# Binding the arginine face of a TraR/DksA family regulator with a minibinder

The most distinctive feature of this site is an arginine on a target helix, with a second arginine close by and a mostly greasy stretch beyond them. The target is a TraR/DksA family transcriptional regulator from Saccharospirillum, and the binder is a 92-residue helical minibinder. Structures and outcomes here are all computed: no binding claim below rests on a measurement.

Target sequence: MTLSDDFLAHQGDELTALKERLTEELAYFREAAAPVTLDQAQVGRLSRIDAIGQQEMHKAAAVQTEQRLRRVLVAMRKLESGDYGDCDQCDEAIEPRRLEAQPEVSLCLRCQGASEGH

Starting binder sequence: GIEEVLAQLDPELLLFLYRVIKAAFELFPDDPEAVRNFVTSVVERLIEDFKEDGEEEDEEEVEVLERLYEFMQNGDIGSLERNFRRIIEEAQ

The predicted pose of the binder on its target:
Amino acid sequence: MTLSDDFLAHQGDELTALKERLTEELAYFREAAAPVTLDQAQVGRLSRIDAIGQQEMHKAAAVQTEQRLRRVLVAMRKLESGDYGDCDQCDEAIEPRRLEAQPEVSLCLRCQGASEGH
Amino acid sequence: GIEEVLAQLDPELLLFLYRVIKAAFELFPDDPEAVRNFVTSVVERLIEDFKEDGEEEDEEEVEVLERLYEFMQNGDIGSLERNFRRIIEEAQ
């Protein structure tokens, strides 16, 4: 497990950019998921069905975005503490290609596959 | 079973729920419980909306939706998209 200082600095930049993007997306999805305050007795059934679907979709997207943002914040703390790049389950190094693709991952491919098997 | 419940849904509502299910699997491709929670949340909201509307035609649809809700709570969510697709195709 030998991640270079240049790689760690790059990942820090990527995590900072991802944090900013996810923060903006989360705000958007939460606003889009807000209950409609218009008098719903004034709209037709199909319009109400569509609004319900859209609100639930944005609510689900907000949950996913928030979970990803939490993983980003954990990864940033690991950079500060010197623990970045180690799998949370087995303590072995996470593949650099996996970290490049998703800088916020906490599990190696093997451990990730095991948890998804449930 | 579920096929009988799906066959009783208003065609426009059936198609809407099919699109919701497809979106749920796209959002949570590796989490069938998240798919279940999302789809059941949409169905629950539809039931609440139709009950608040108070229209007589909605009472029959509410009963069908309540049966769908129960099936989704206890059934195999992993095949849900396929079951909806089959009923939609059979209605064609």

The first arginine is the target's R45, and its neighbor is R48. In the starting model, the binder's D10 and D58 formed salt bridges with target R45, while its D49 and D53 did so with target R48. Further along, the binder's F28 and F38 packed against target residues including M57, A60 and Q64. The binder's own R45, in helix 3, paired with target E56. Each variant below was built on the working design of the moment, which changed only when a variant was predicted to be better.

## V42T and E52A

Both changes were in binder helix 3. The modelled interaction got stronger, and the two became part of the working design. V42 had packed on target E56; T42 made only light contact with I52 and E56. E52 had no steady partner, and A52 just grazed Q40. Elsewhere, the binder's E12 gained a salt bridge with target R45 and L13 packed on I49, while L46 lost its packing on I52. One plausible reason for the gain is the extra charge pairing at R45, though neither change can be credited alone.

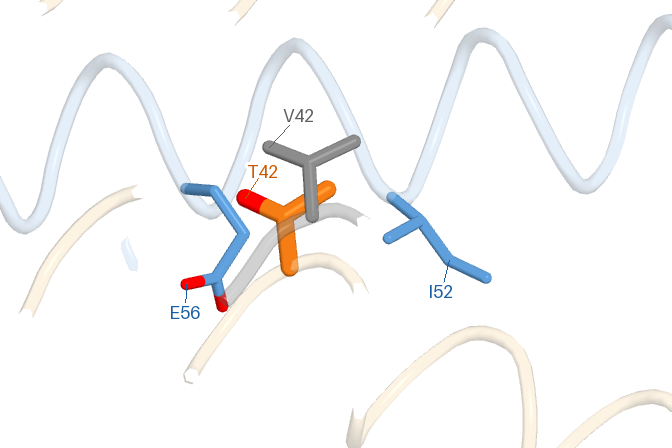
Close-up of V42T, with the old side chain in gray, the new one in orange and target residues I52 and E56 in blue. Dashes in these pictures mark polar contacts in a single prediction; the description keeps to bonds found in a majority of the models.

## F28N, D49W and D58Q

This variant changed a loop residue, one in helix 3 and one in helix 4. The modelled interaction became much weaker, to the point that the binder could no longer be placed reliably, so the working design stood. Before the changes, F28 packed on target A60, V63 and Q64, D49 bonded with Q40 and R48, and D58 paired with R45. N28 is polar where F28 was greasy, and W49 and Q58 carry no charge to offer the arginines. That probably hurt, but the share of each change is unknown.

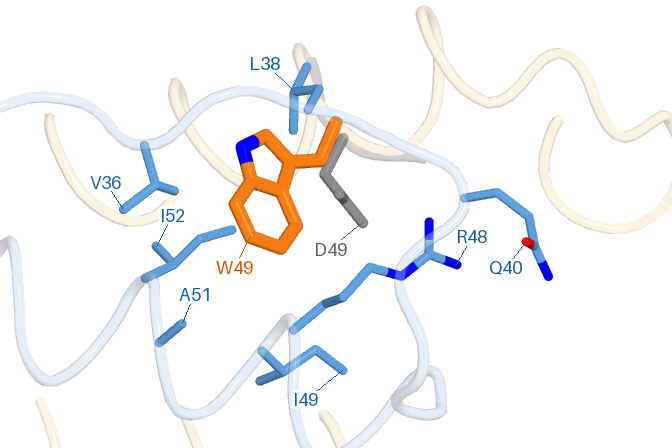
Close-up of D49W, with target residues including Q40, R48 and I52.

## F50W, D53N and D58Y

Two changes fell in helix 3 and one in helix 4. With them, the modelled interaction weakened, and none was kept. W50 still packed on target R45 and I49, as F50 had. N53 lost the salt bridge D53 made with R48, and Y58 packed on R45 instead of pairing with it. E61 picked up a salt bridge with R45, but E12 lost its own. The likeliest reason is the removal of two negative charges beside two arginines.

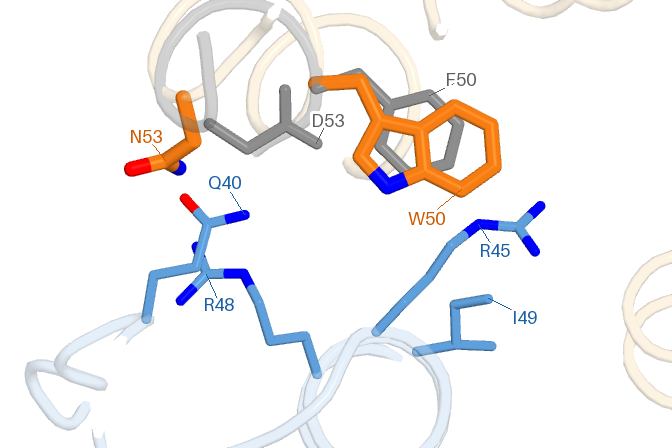
Close-up of F50W and D53N, with target residues Q40, R45, R48 and I49.

## F28M and D53T

Here the loop position 28 and the helix 3 position 53 changed together. The modelled interaction was essentially unchanged, and the working design stayed as it was. M28 kept packing on target Q64 but lost A60 and V63. T53 still packed on Q40 without the salt bridge to R48. The binder's L27 also lost a backbone hydrogen bond to Q64. These losses might have been expected to cost something, and the contacts don't show what made up for them.

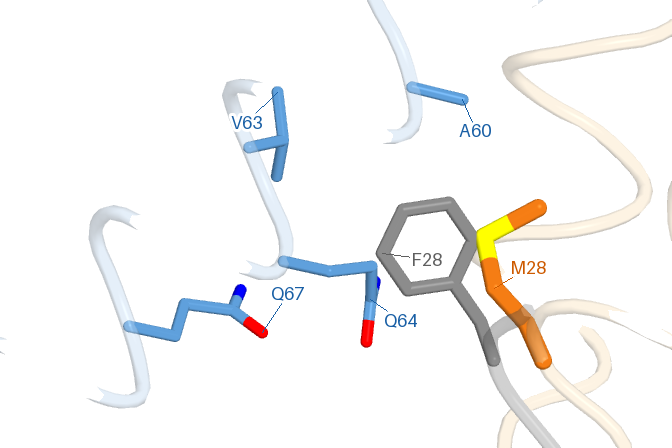
Close-up of F28M, with target residues A60, V63, Q64 and Q67.

## F28L, T42R and R45Y

The loop residue 28 changed again, along with two helix 3 positions. The modelled interaction became much weaker, with no dependable placement of the binder, and the changes were dropped. The binder's R45 had been busy: it packed on target I52, hydrogen-bonded to Q55 and formed a salt bridge with E56. Tyrosine has no positive charge with which to replace that last contact, which may be the main loss. L28 and R42 arrived at the same time, so this remains an inference.

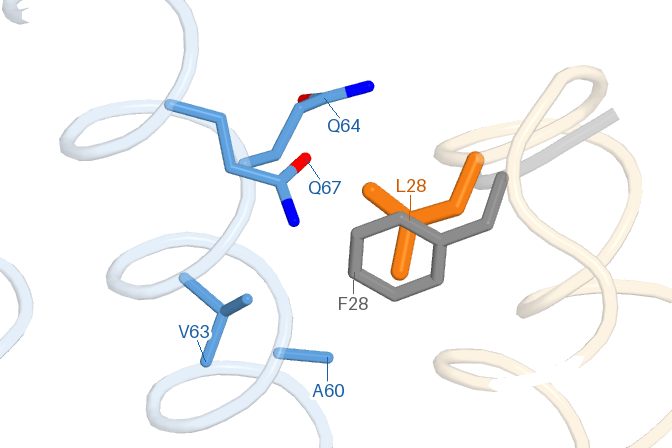
Close-up of F28L, laid onto the earlier design's pose, with target residues A60, V63, Q64 and Q67.

## D31K and L46E

D31 sits in a loop and L46 in helix 3. Once both were replaced, the modelled interaction was far weaker and the binder again had no trustworthy position. The working design was kept. D31 had only brushed target Q67, whereas L46 packed on I49. A charged glutamate is a poor match for an isoleucine, so L46E is the likelier culprit, although the two changes were never separated.

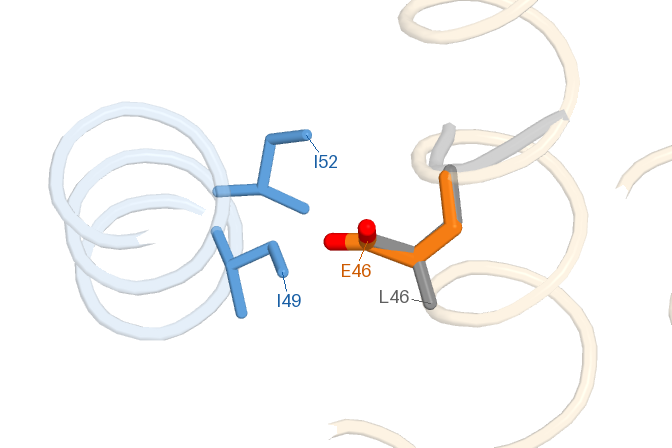
Close-up of L46E, laid onto the earlier design's pose, with target residues I49 and I52.

## F38I, S41G and L46V

All three changes were in helix 3. The modelled interaction got stronger, and all three were carried forward. I38 packed on the same target residues as F38: E56, M57 and A60. V46 likewise kept L46's packing on I49. G41 gave up S41's hydrogen bond to E56. Salt bridges from D10 and E12 to target R45 disappeared, while D53 gained one. The listed contacts show more lost than won, so they don't explain the improvement; they do show that smaller greasy side chains could hold these spots.

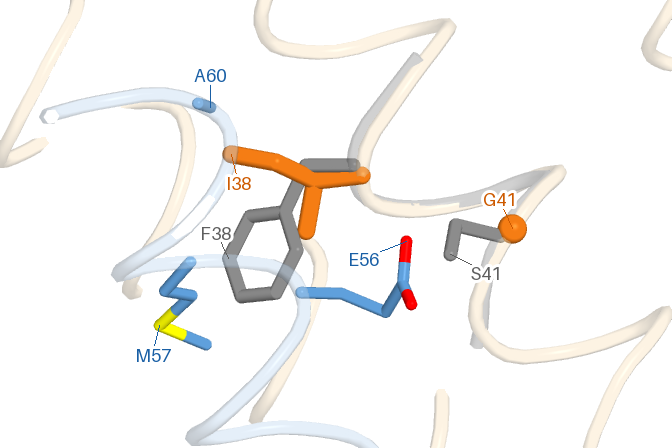
Close-up of F38I and S41G, the old binder laid onto the new pose, with target residues E56, M57 and A60.

## L27Q, D53S and E55R

These changes fell in helix 2, helix 3 and the loop after it. The modelled interaction strengthened again, and the working design took on all three. Q27 packed on target M57 just as L27 had. S53 lost D53's salt bridges with R45 and R48, but D10 and E12 regained theirs with R45. E55 had touched nothing steadily; R55 hydrogen-bonded to the backbone of A41, despite lying near the like-charged R48. That new polar contact may have helped, as may the recovered charge pairs.

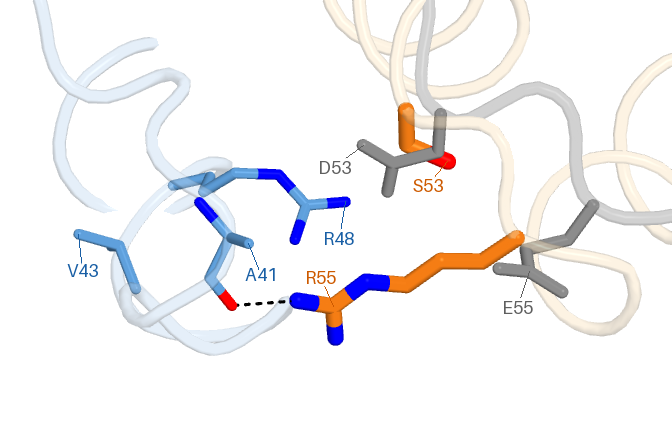
Close-up of E55R and D53S, the old binder laid onto the new pose, with target residues A41, V43 and R48.

## D10S, F28N and A34E

Two loop residues and one in helix 3 changed. The modelled interaction weakened, so the working design remained in place. S10 could only graze target R45, where D10 had made a salt bridge. N28 formed a hydrogen bond to Q64 but gave up F28's packing on A60 and A61. E34 touched A60 and Q64 lightly. Losing a charge pair and an aromatic contact together is a reasonable explanation, with no way to divide the blame.

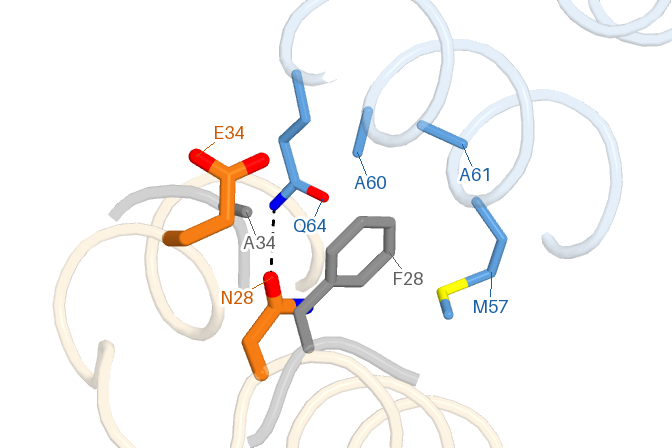
Close-up of F28N and A34E, with target residues M57, A60, A61 and Q64.

## E12I, L13R and R45S

Two neighbors in helix 2 changed together with the binder's R45 in helix 3. The modelled interaction became much weaker, and the changes were discarded. I12 could not pair with target R45 as E12 had, and R13 placed a positive charge near that same arginine. S45 kept its packing on I52 but lost the hydrogen bond to Q55 and the salt bridge with E56. The shared theme is probably charge: favorable pairs went, and a like-charged neighbor came in.

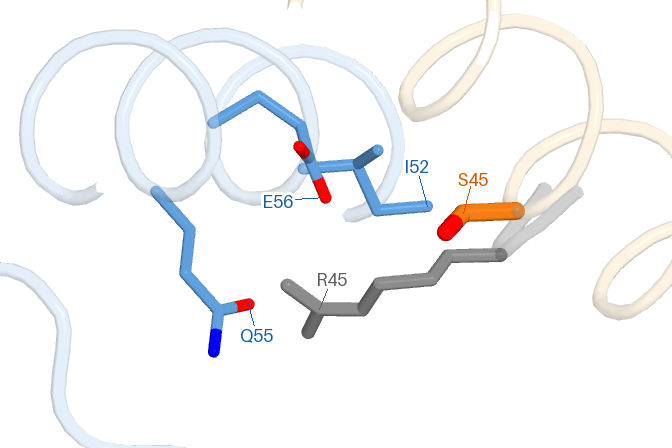
Close-up of R45S, with target residues I52, Q55 and E56.

## A34I and I38L

Both changes were in helix 3, and both swapped one greasy residue for another. The modelled interaction got stronger, and the pair entered the working design. L38 held the same packing on target E56, M57 and A60 that I38 had. A34 had barely reached A60, whereas the larger I34 packed on A60, V63 and Q64. That added greasy contact is the most visible gain, though I38L may have contributed too.

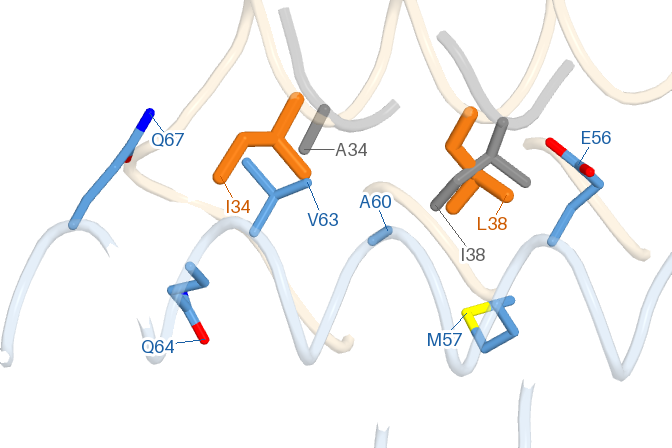
Close-up of I38L and A34I, with target residues including M57, A60, V63 and Q64.

## Q27V, D58E and E61K

One helix 2 residue and two in helix 4 were replaced. The modelled interaction became far weaker, and the working design was retained. V27 still packed on target M57. E58 kept the salt bridge with R45 but lost the one D58 made with R48, and K61 had no steady contact. The binder also shifted on the target, with D10 and E12 losing their salt bridges to R45. Fewer charge pairs may explain the drop, but not which change caused the shift.

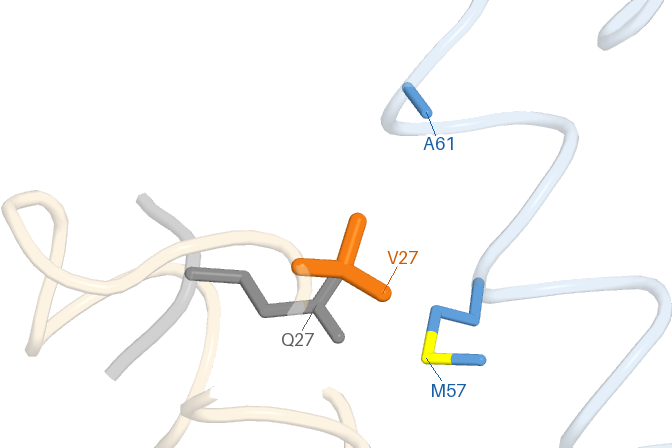
Close-up of Q27V, with target residues M57 and A61.

## E57D and N83L

E57 is in helix 4 and N83 in helix 5. The modelled interaction held level, and the working design did not change. Residue 57 bonded to target R45 through its own backbone, before and after, so a shorter side chain left that contact intact. Position 83 had no steady contact with either residue. Little changed at the interface, which fits the flat result.

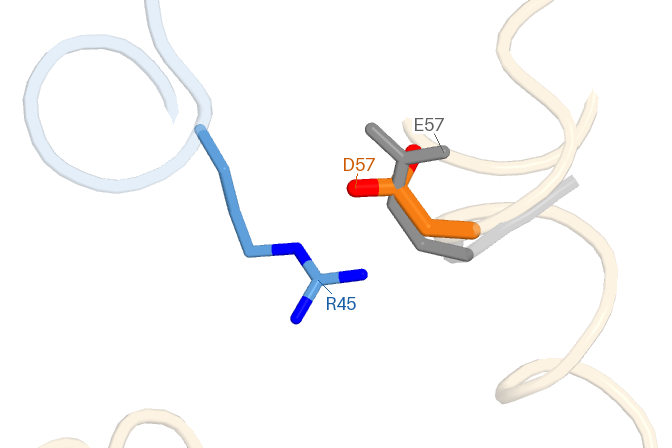
Close-up of E57D, with target residue R45.

## F28G and R55Q

Both changes were in loops. The modelled interaction got weaker, and neither was kept. G28 has no side chain to pack, and it only grazed target Q64 where F28 had covered A60, A61 and Q64. R55 had been hydrogen-bonded to the backbone of Q40, A41 and V43; Q55 held none of these. Both losses are plausible causes, and new contacts from P29 and D30 to Q64 evidently did not compensate.

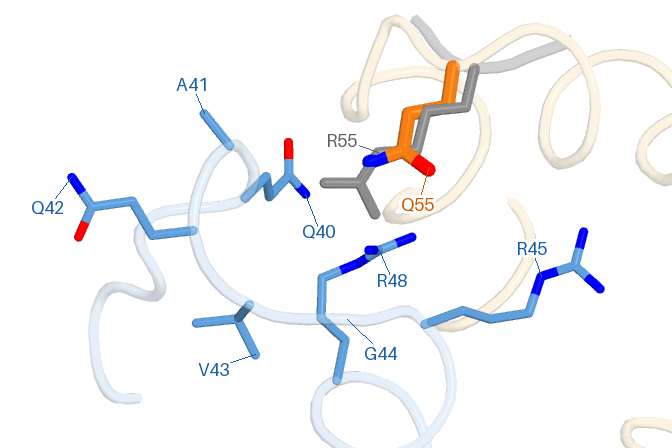
Close-up of R55Q, with target residues including Q40, A41, V43 and R48.

## L38H and F50D

Both changes were in helix 3, each replacing a greasy residue with a more polar one. The modelled interaction became much weaker, and the working design was left alone. H38 still packed on target E56, M57 and A60 and added a hydrogen bond to the backbone of E56. D50 gained a salt bridge with R45 but lost F50's packing on I49, while D10 and E12 lost their bridges to R45. A new charge pair probably did not repay the ones that vanished.

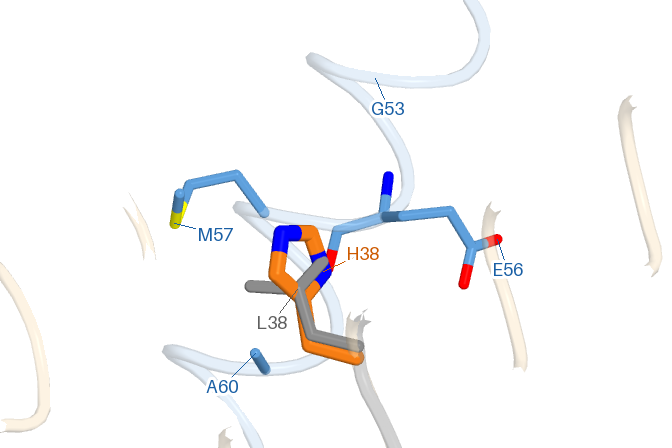
Close-up of L38H, with target residues G53, E56, M57 and A60.

## A24Y, G41R and E61Y

The changes sat in helices 2, 3 and 4. The modelled interaction became far weaker, and none was adopted. On paper there were gains: Y24 packed on target M57 and bonded to the backbone of G53, and R41 formed a salt bridge with E56. But R41 also came near the like-charged K59, and I34 lost its packing on A60 and V63. Bulky side chains may have disturbed a close fit, yet the contacts alone don't account for so large a drop.

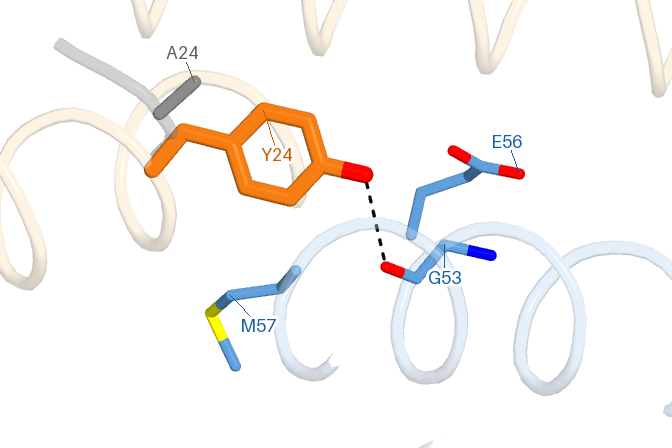
Close-up of A24Y, with target residues G53, E56 and M57.

## The best design overall

The working design after A34I and I38L was never overtaken, making it the best of the series. It carries nine changes from the start: L27Q, A34I, F38L, S41G, V42T, L46V, E52A, D53S and E55R. Its modelled interaction is much stronger than the starting design's.

Best binder sequence: GIEEVLAQLDPELLLFLYRVIKAAFEQFPDDPEIVRNLVTGTVERVIEDFKASGREEDEEEVEVLERLYEFMQNGDIGSLERNFRRIIEEAQ

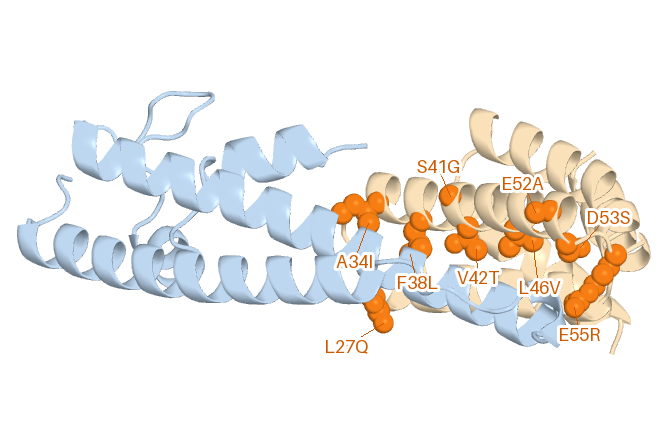
The whole final complex, with the target in pale blue, the binder in pale orange and the side chains that differ from the start as orange spheres.

## What this target wants from a binder

The predictions favor negative charge around target R45 and R48. Binder positions 10, 12, 49 and 58 supply it, and every variant that removed a charge there was predicted to be weaker, always alongside other changes. Position 53 is more forgiving: serine appeared in a stronger variant and threonine in a level one.

Across the greasy stretch, the predictions favor medium-sized greasy side chains at 34, 38 and 46, facing I49, M57, A60 and V63. Glutamate at 34 or 46 appeared only in weaker variants. At 28, phenylalanine remains the safest choice; methionine came out level, while asparagine, leucine and glycine came with losses. Position 50 also seems to suit phenylalanine, although tryptophan and aspartate were tested only in company.

Positive charge belongs in particular places. The binder's arginine at 45 answers target E56, and both replacements accompanied large predicted losses. Arginine at 55 reaches the target's backbone around A41. Arginine at 13 or 41, near target R45 or K59, came with large losses, so positive charge there is best avoided. Finally, a new contact is no guarantee: several weaker variants gained one while losing others elsewhere.